The target is HxsD, a His-Xaa-Ser system protein from Oceanidesulfovibrio, or possibly one domain of it. Its binding site is mostly β-strand, with aromatic and aliphatic side chains bordered by acidic and polar ones. The binder is a 73-residue minibinder.

Target sequence: MTNQSTTSRPLGLLREIMETIGLEATYAYDDLVFASHNVYLVQFPEDAGGSLRLFFNKDCEEDTARAIENAFVQEAARRDLKAVRAGLYELIASEEDEEIEVTLMPEAD

Starting binder: QNRRGRIRVSFESLEKGDEEAMRLFLHNFDDLLGKIRKRIAAAKSDEERRRLERFLERFISTYELVRERIRRQ

Here is the predicted structure of the unmutated complex.
């Protein structure tokens, strides 16, 4: 069993939420959990009791993102978890740098 | 909340077998492949198109290498 650094990472409940809305969790990397088909990802809060942070693929249509956001927030609330839409993310394959990149782009208030 | 994390995975790290890099790459392969193909279709010159086609070839061969390494584990 890997020693978790905080109780702010309720992965089991997160997976349950994502499966319920129909886009299951496929991969976790550090504090990020990716949904199937790269539609959105979820960032764990730094502290227990903080909000799960939703980032939508920048290529995701807004109506789709809004529907997923609403469903996710509702399902999270049923499990006593807070969730907010925090911004967009982008996947880039860089020829120049010979790398792939996942970049979070938080929304400004 | 203005600037958030960035994950970068180099082809070098994939070729060296970095496990986290390989898993992230595999997860995102299909989406990134599509993006590269769209860039090829939108190339403004034969030179740009050929560079991107060579990049695509490397991208695919790296995918095959990573798959083989994960299979052996």
């Amino acid at each position: 069993m890997t020693n978790q650094s905080t109780t702010s990472r309720p992965l089991g409940l997160l997976r349950e939420i994502m499966e319920t809305i129909g886009l299951e969790a496929t991969y976790a990397y550090d504090d990020l959990v990716f949904a199937s088909h790269n539609v959105y990802l979820v960032q764990f809060p730094e502290d227990a009791g903080g909000s799960l942070r939703l980032f939508f693929n920048k290529d995701c249509e807004e109506d789709t993102a809004r529907a997923i956001e609403n469903a996710f927030v509702q399902e999270a609330a049923r499990r006593d978890l807070k969730a907010v839409r925090a911004g967009l993310y982008e996947l880039i394959a860089s020829e120049e740098d010979e790398e792939i990149e996942v970049t979070l782009m938080p929304e400004a208030d | 909340q203005n600037r958030r994390g960035r994950i970068r995975v180099s082809f070098e790290s994939l070729e060296k077998g970095d496990e986290e890099a390989m898993r992230l790459f595999l997860h995102n392969f299909d989406d990134l492949l599509g993006k590269i193909r769209k860039r090829i279709a939108a190339a403004k010159s034969d030179e740009e198109r050929r560079r991107l086609e060579r990049f695509l070839e490397r991208f695919i061969s790296t995918y095959e290498l990573v798959r083989e390494r994960i299979r052996r584990q």

All structures are computed, and each binding change is a model's prediction about the interface, not a measurement. Each variant is built on the running best and compared with it. Swaps are always in the binder, and the partners named for a binder residue are the target's unless stated otherwise.

## Variant 1

Problem. In the binder's second helix, Leu24 rests against Tyr27, Tyr29 and Phe34, and Phe25 against Ile100. What are L24M and F25A likely to do to binding?

Solution. Likely nothing, so the starting design stays. Met24 trades the aromatic partners for Val102, and Ala25 only grazes Ile100. New packing between binder Ile7 and target Phe34 may offset the losses.

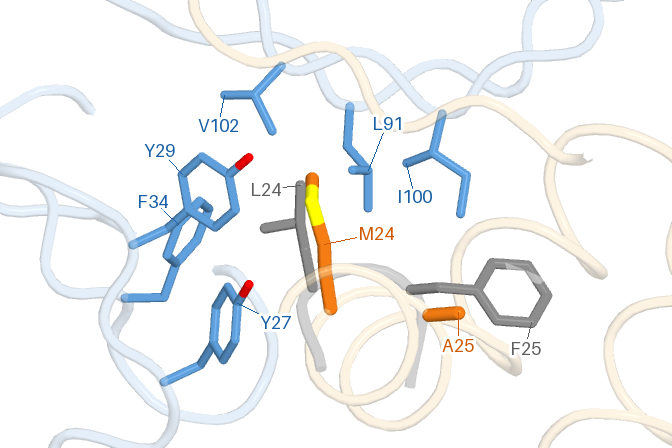
L24M and F25A near target Tyr27, Phe34, Ile100 and Val102, with old side chains gray, new ones orange and target residues blue. Each close-up shows one of several predicted models, with close polar atoms joined by dashes; a bond that most other predictions lack is treated as absent in the text.

## Variant 2

Problem. Binder Glu20, in the same helix, touches Tyr29, while Leu24 meets the three aromatics. After E20K and L24F, does the binder attach better?

Solution. Yes, it is predicted to, and this becomes the running best. Lys20 keeps Tyr29 and forms a salt bridge with Asp30. Phe24 gives up Phe34 but spans both tyrosines, Ile100 and Val102. Complementary charge and a broader nonpolar surface could each help.

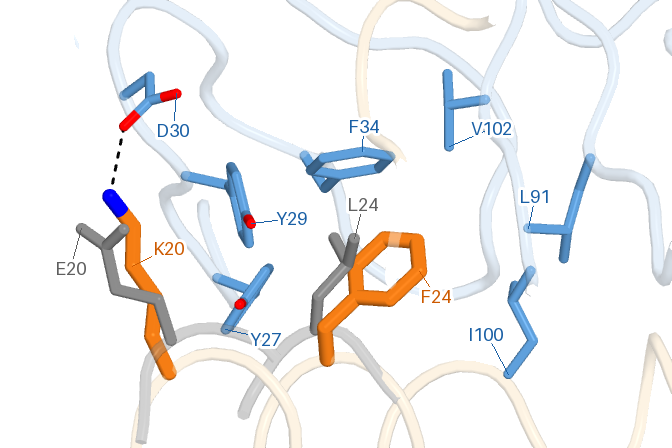
L24F and E20K with target Tyr27, Tyr29, Asp30, Ile100 and Val102.

## Variant 3

Problem. Arg8, in the binder's strand, lies against Glu99, and Arg23 in the second helix brushes Tyr27. Classify R8P with R23M as affinity-enhancing, affinity-reducing or neutral.

Solution. Strongly affinity-reducing, by prediction. Pro8 meets Tyr29, Glu101 and Val102, Met23 finds no stable partner, and neighboring Ile7 loses Tyr29, Leu32 and Phe34. Proline, with its constrained backbone, plausibly distorts the strand.

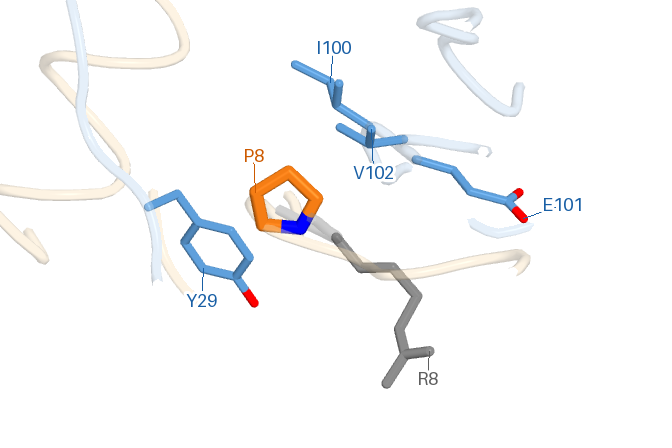
R8P near target Tyr29, Glu101 and Val102, with the old binder laid onto the new pose.

## Variant 4

Problem. Binder Gly5 skims the target strand from Glu101 to Thr103, and Arg39 in the second helix hydrogen-bonds to the Ala93 backbone. What are G5M and R39L likely to do to binding?

Solution. Likely nothing, and neither is kept. Met5 leans on Glu101, while Leu39 makes no lasting contact. The arginine's hydrogen bond seems dispensable, unless methionine compensates.

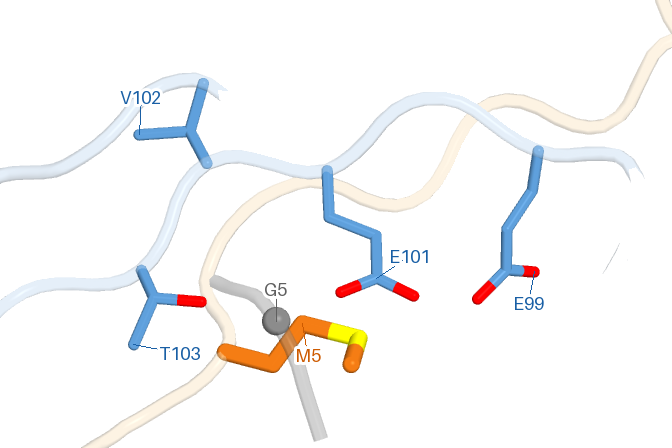
G5M beside target Glu101, Val102 and Thr103.

## Variant 5

Problem. Ile7 in the binder's strand pairs its backbone with Val102 and touches that residue, Tyr29, Leu32 and Phe34. Phe24 covers both tyrosines, Ile100 and Val102. Do I7L and F24L make the binder attach better?

Solution. No, it is predicted to attach much less well. Leu7 keeps the backbone bond but loses packing with Phe34 and Val102. Leu24 touches only Tyr27 and Phe34, and binder Lys20 loses its salt bridge. Isoleucine's β-branched shape may suit this strand better, though both swaps could contribute.

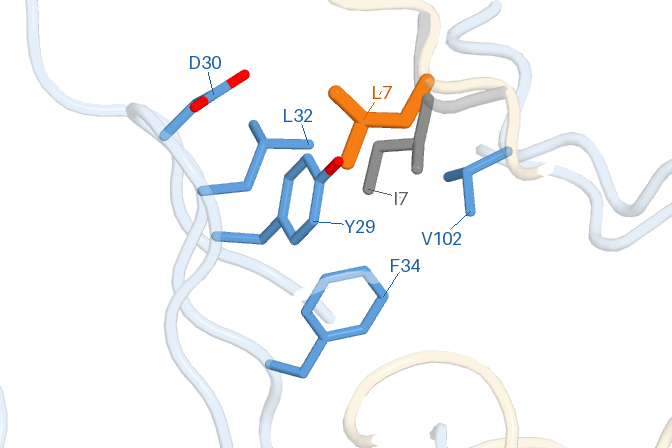
I7L among target Tyr29, Leu32, Phe34 and Val102.

## Variant 6

Problem. Phe11, in the binder's first helix, packs against Glu98 and bonds to its backbone. In the third helix, Arg51 forms a salt bridge with Glu95, which Leu52 grazes. How would you classify F11Q, R51I and L52F together?

Solution. As sharply affinity-reducing in the model. Gln11 retains only the backbone bond, Ile51 cannot pair with a charge, and Phe52 settles against Glu95. Lost aromatic packing and the lost salt bridge are both plausible causes.

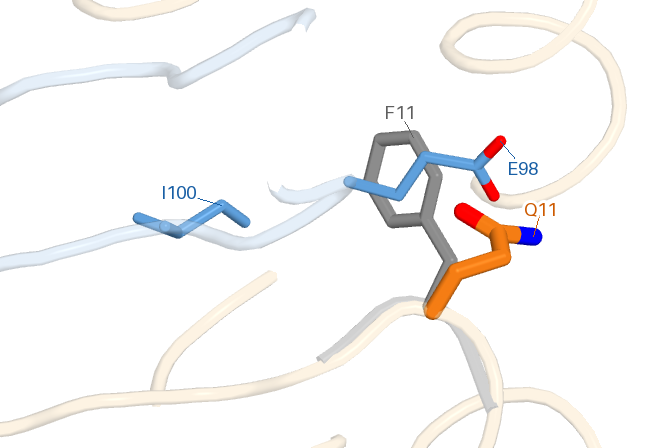
F11Q next to target Glu98 and Ile100.

## Variant 7

Problem. In the binder's strand, Arg6 forms a salt bridge with Asp31, bonds to the Val102 backbone and touches Leu104. Ile7 occupies its hydrophobic patch. What are R6E and I7F likely to do to binding?

Solution. Likely diminish it greatly. Glu6 hardly reaches Val102. Phe7 keeps isoleucine's partners, but binder Phe24 loses Tyr29 and Lys20 loses Asp30. The larger ring may displace its neighbors, and glutamate may be unwelcome on this acidic surface.

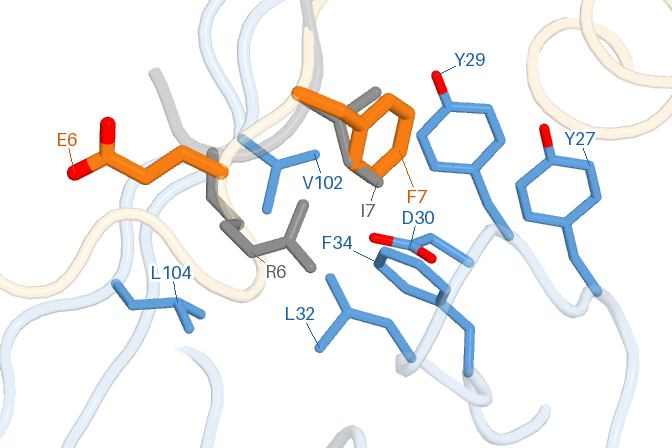
I7F and R6E near target Tyr29, Leu32, Phe34, Val102 and Leu104.

## Variant 8

Problem. Binder Leu32, in the second helix, sits against Leu91, Ile92, Ala93 and Ile100, and Arg6 contacts Asp31, Val102 and Leu104. After R6N and L32H, does the binder attach better?

Solution. No, the prediction is that it attaches less well. Asn6 touches Thr103 and hydrogen-bonds to the Leu104 backbone. His32 keeps all of leucine's partners, so contacts alone explain little. Burying a polar ring among nonpolar side chains may be the cost.

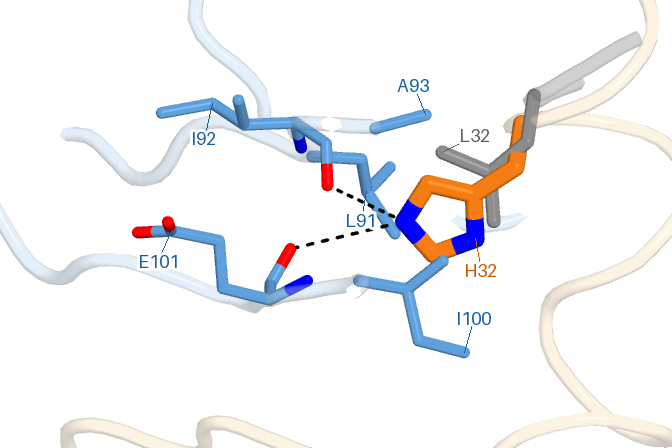
L32H against target Leu91, Ile92, Ala93 and Ile100.

## Variant 9

Problem. Binder Ile7 and Phe24 share Tyr29 and Val102 as partners, with Ile7 also reaching Leu32 and Phe34. Is I7T with F24L affinity-enhancing, affinity-reducing or neutral?

Solution. It is computed to be strongly affinity-reducing. Thr7 holds the backbone bond but packs only against Tyr29. Leu24 returns to the three aromatics, and the Asp30 salt bridge disappears. Threonine is β-branched too, so position 7 probably needs nonpolar bulk as well as shape, although F24L again clouds the comparison.

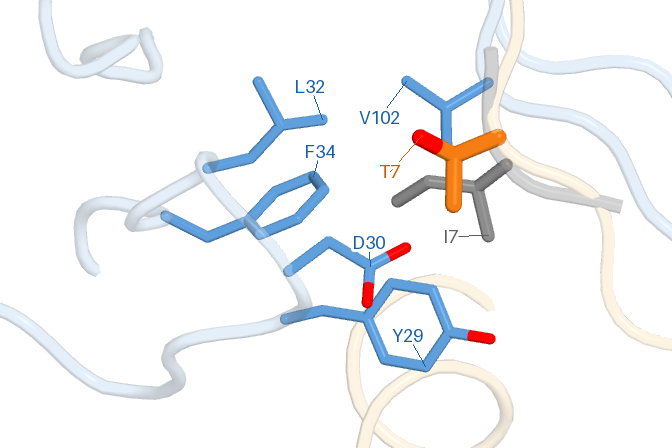
I7T with target Tyr29, Leu32, Phe34 and Val102.

## Variant 10

Problem. Binder Leu32 covers Leu91 through Ala93 and Ile100, while Phe55 in the third helix lies along Ala93, Ser94 and Glu95. What are L32V and F55Q likely to do to binding?

Solution. Likely diminish it substantially. Val32 reaches only Leu91 and Ile100, and Gln55 only Glu95. Binder Ile36 also loses Ala93. Uncovering that alanine from several sides probably loosens this end of the interface.

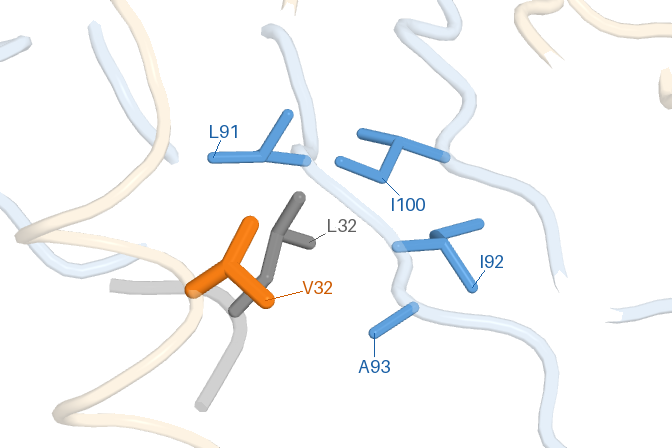
L32V facing target Leu91, Ile92, Ala93 and Ile100.

## Variant 11

Problem. Binder Arg39 bonds to the Ala93 backbone, and Leu52 just brushes Glu95. Do R39E and L52M make the binder attach better?

Solution. No, predicted attachment is about as before, and the running best stands. Glu39 has no steady partner, and Met52 rests against Glu95. Even charge reversal is tolerated here, again suggesting that Arg39 is peripheral.

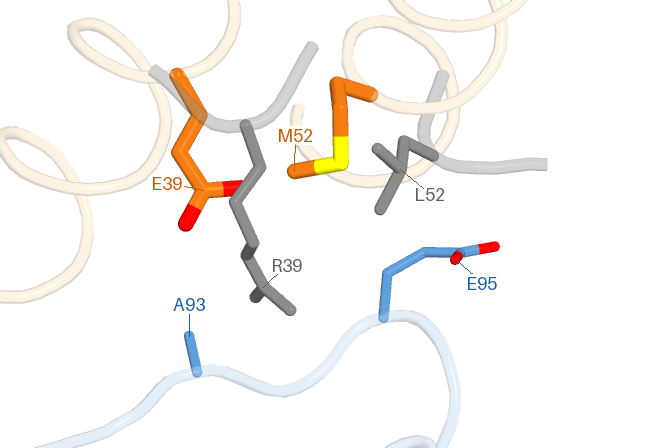
R39E and L52M near target Ala93 and Glu95.

## Variant 12

Problem. In the binder's strand, Arg6 contacts Asp31, Val102 and Leu104, and Val9 pairs its backbone with Ile100. Asn28 in the second helix hydrogen-bonds to Asn38 and touches Leu91. Classify the combination of R6T, V9A and N28L.

Solution. Affinity-enhancing, by prediction, and all three are carried forward. Thr6 packs against Glu101 and hydrogen-bonds to Thr103. Ala9 keeps its backbone bond and now packs against Ile100, while Leu28 bridges Leu91 and Val102. Threonine's preference for strands and leucine's added nonpolar contact may outweigh binder Ile7's lost packing with Phe34 and Val102. No single swap can be credited.

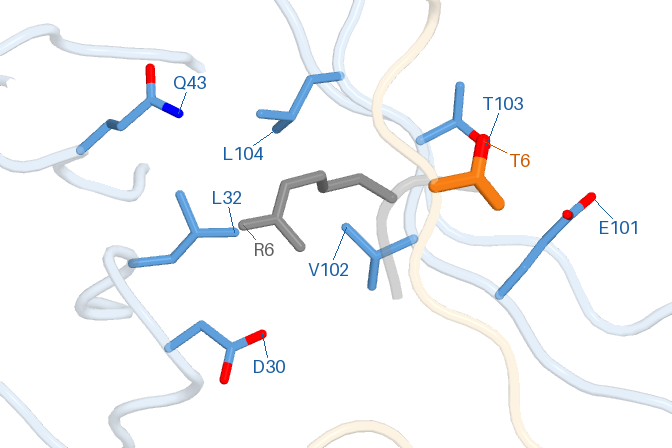
R6T beside target Glu101, Val102, Thr103 and Leu104.

## Variant 13

Problem. His27, in the binder's second helix, touches Tyr27 and Phe34 and hydrogen-bonds to Asn38. Binder Ala42 and Ile70 make no stable target contact. What are H27F, A42N and I70H likely to do to binding?

Solution. Likely diminish it. Phe27 touches all three partners but cannot form the hydrogen bond, a plausible reason for the decline. Asn42 and His70 stay off the target, though they could affect the binder's fold.

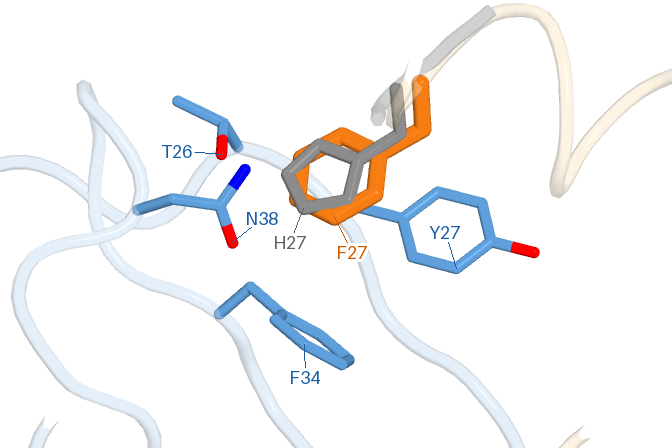
H27F among target Tyr27, Phe34 and Asn38.

## Variant 14

Problem. Binder Ala9 sits against Ile100, and Phe24 now touches Tyr27 and Ile100 through Val102. Lys38 in the second helix has no steady partner. After A9V, F24L and K38R, does the binder attach better?

Solution. No, it is expected to attach about as before, so the swaps are dropped. Val9 matches alanine's contacts, Leu24 moves to the three aromatics, and Arg38 stays unengaged. Leucine seems workable at 24, which points toward position 7 in Variants 5 and 9, although the surrounding sequence has changed.

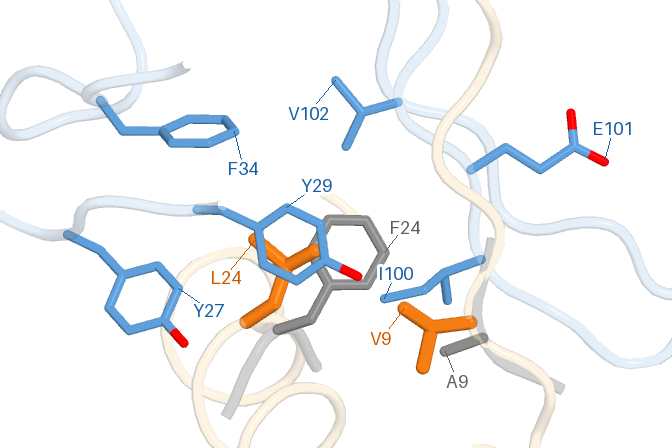
F24L and A9V with target Tyr27, Tyr29, Phe34, Ile100 and Val102.

## Variant 15

Problem. Binder Arg8 now forms salt bridges with Glu99 and Glu101, Phe25 touches Ile100, and Arg39 bonds to the Ala93 backbone. How would you classify R8Q, F25H and R39A together?

Solution. As severely affinity-reducing in the model, which cannot place the binder reliably, so new contacts are unknown. Earlier changes at 25 and 39 were tolerated, making the loss of Arg8's charge a suspect. A polar histidine beside Ile100 could also hurt.

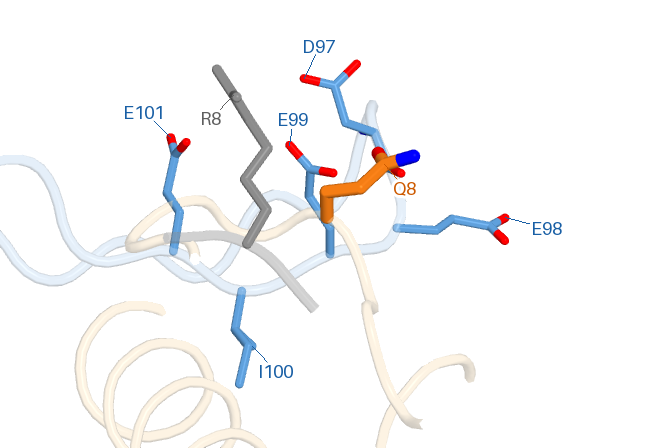
R8Q near target Glu99, Ile100 and Glu101, with the variant laid onto the earlier design's pose.

## Variant 16

Problem. Binder His27 and Asp31, a helical turn apart, both hydrogen-bond to Asn38. His27 also touches Tyr27 and Phe34, and Asp31 touches Leu91. What are H27F and D31I likely to do to binding?

Solution. Likely diminish it. Phe27 keeps the aromatic partners and Ile31 packs against Asn38 and Leu91, but both hydrogen bonds vanish, and binder Leu28 loses Val102. The target's amide probably fares poorly against nonpolar side chains.

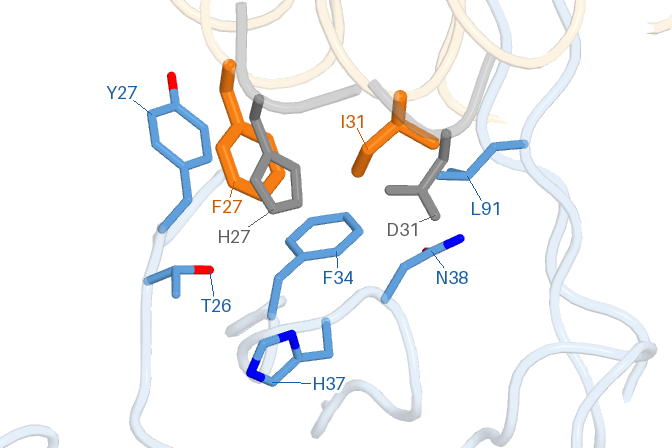
H27F and D31I around target Tyr27, Phe34, Asn38 and Leu91.

## Variant 17

Problem. Arg3, in the binder's opening loop, has no stable target contact, while Asp31 engages Asn38 and Leu91. Do R3S and D31I make the binder attach better?

Solution. No, it is predicted to attach far less well. Ser3 stays unengaged, and Ile31 touches only Asn38, without a hydrogen bond. Binder Phe24 loses Tyr27, Leu28 loses Val102 and Arg39 loses Ala93, suggesting a shifted helix. D31I is the likelier cause, but why this drop exceeds Variant 16's is unclear.

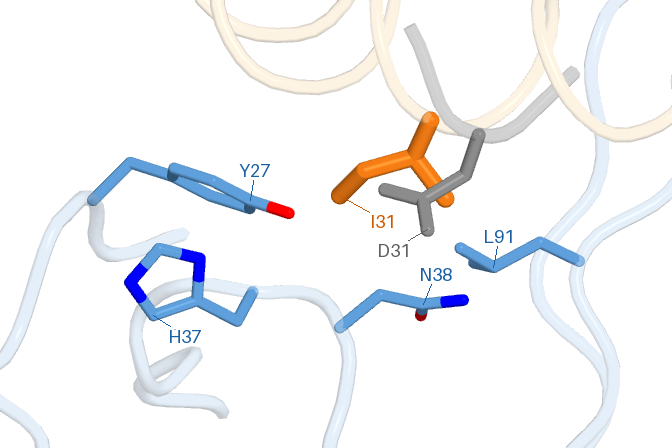
D31I beside target Asn38 and Leu91.

## What the target wants

The overall best is Variant 12, carrying R6T, V9A, E20K, L24F and N28L. It is predicted to bind far better than the start, with a confidently modelled interface.

Final binder: QNRRGTIRASFESLEKGDEKAMRFFLHLFDDLLGKIRKRIAAAKSDEERRRLERFLERFISTYELVRERIRRQ

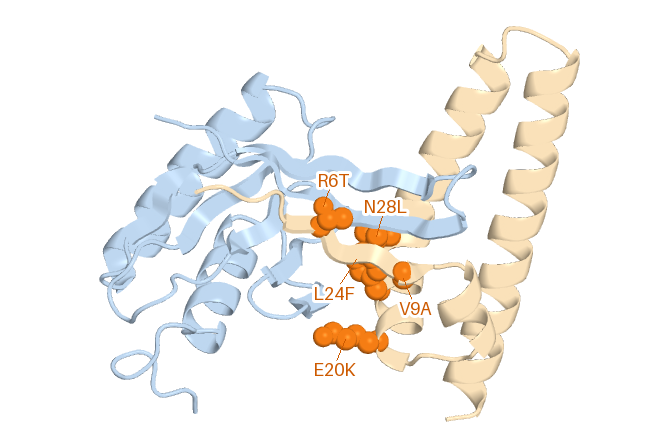
The final complex, with the target pale blue, the binder pale orange and side chains that differ from the start as orange spheres.

Because swaps came in groups, individual preferences remain inferences. The predictions favor a binder strand paired with the target's Ile100 to Leu104 stretch. It carries threonine at 6, isoleucine at 7, arginine at 8 facing Glu99 and Glu101, and alanine or valine at 9.

In the second helix, they favor lysine at 20 for Asp30, phenylalanine or leucine at 24, and leucines at 28 and 32 over the nonpolar surface around Leu91. Binder His27 and Asp31 supply polar partners for Asn38. Binder Phe11, Arg51 and Phe55 appear worth keeping along the target's Ala93 to Glu98 stretch, whereas positions 5 and 39 look tolerant.

The predictions argue against proline or lost charge at 8, reshaping Ile7, a smaller or polar side chain at 32, and nonpolar replacements at 27 and 31.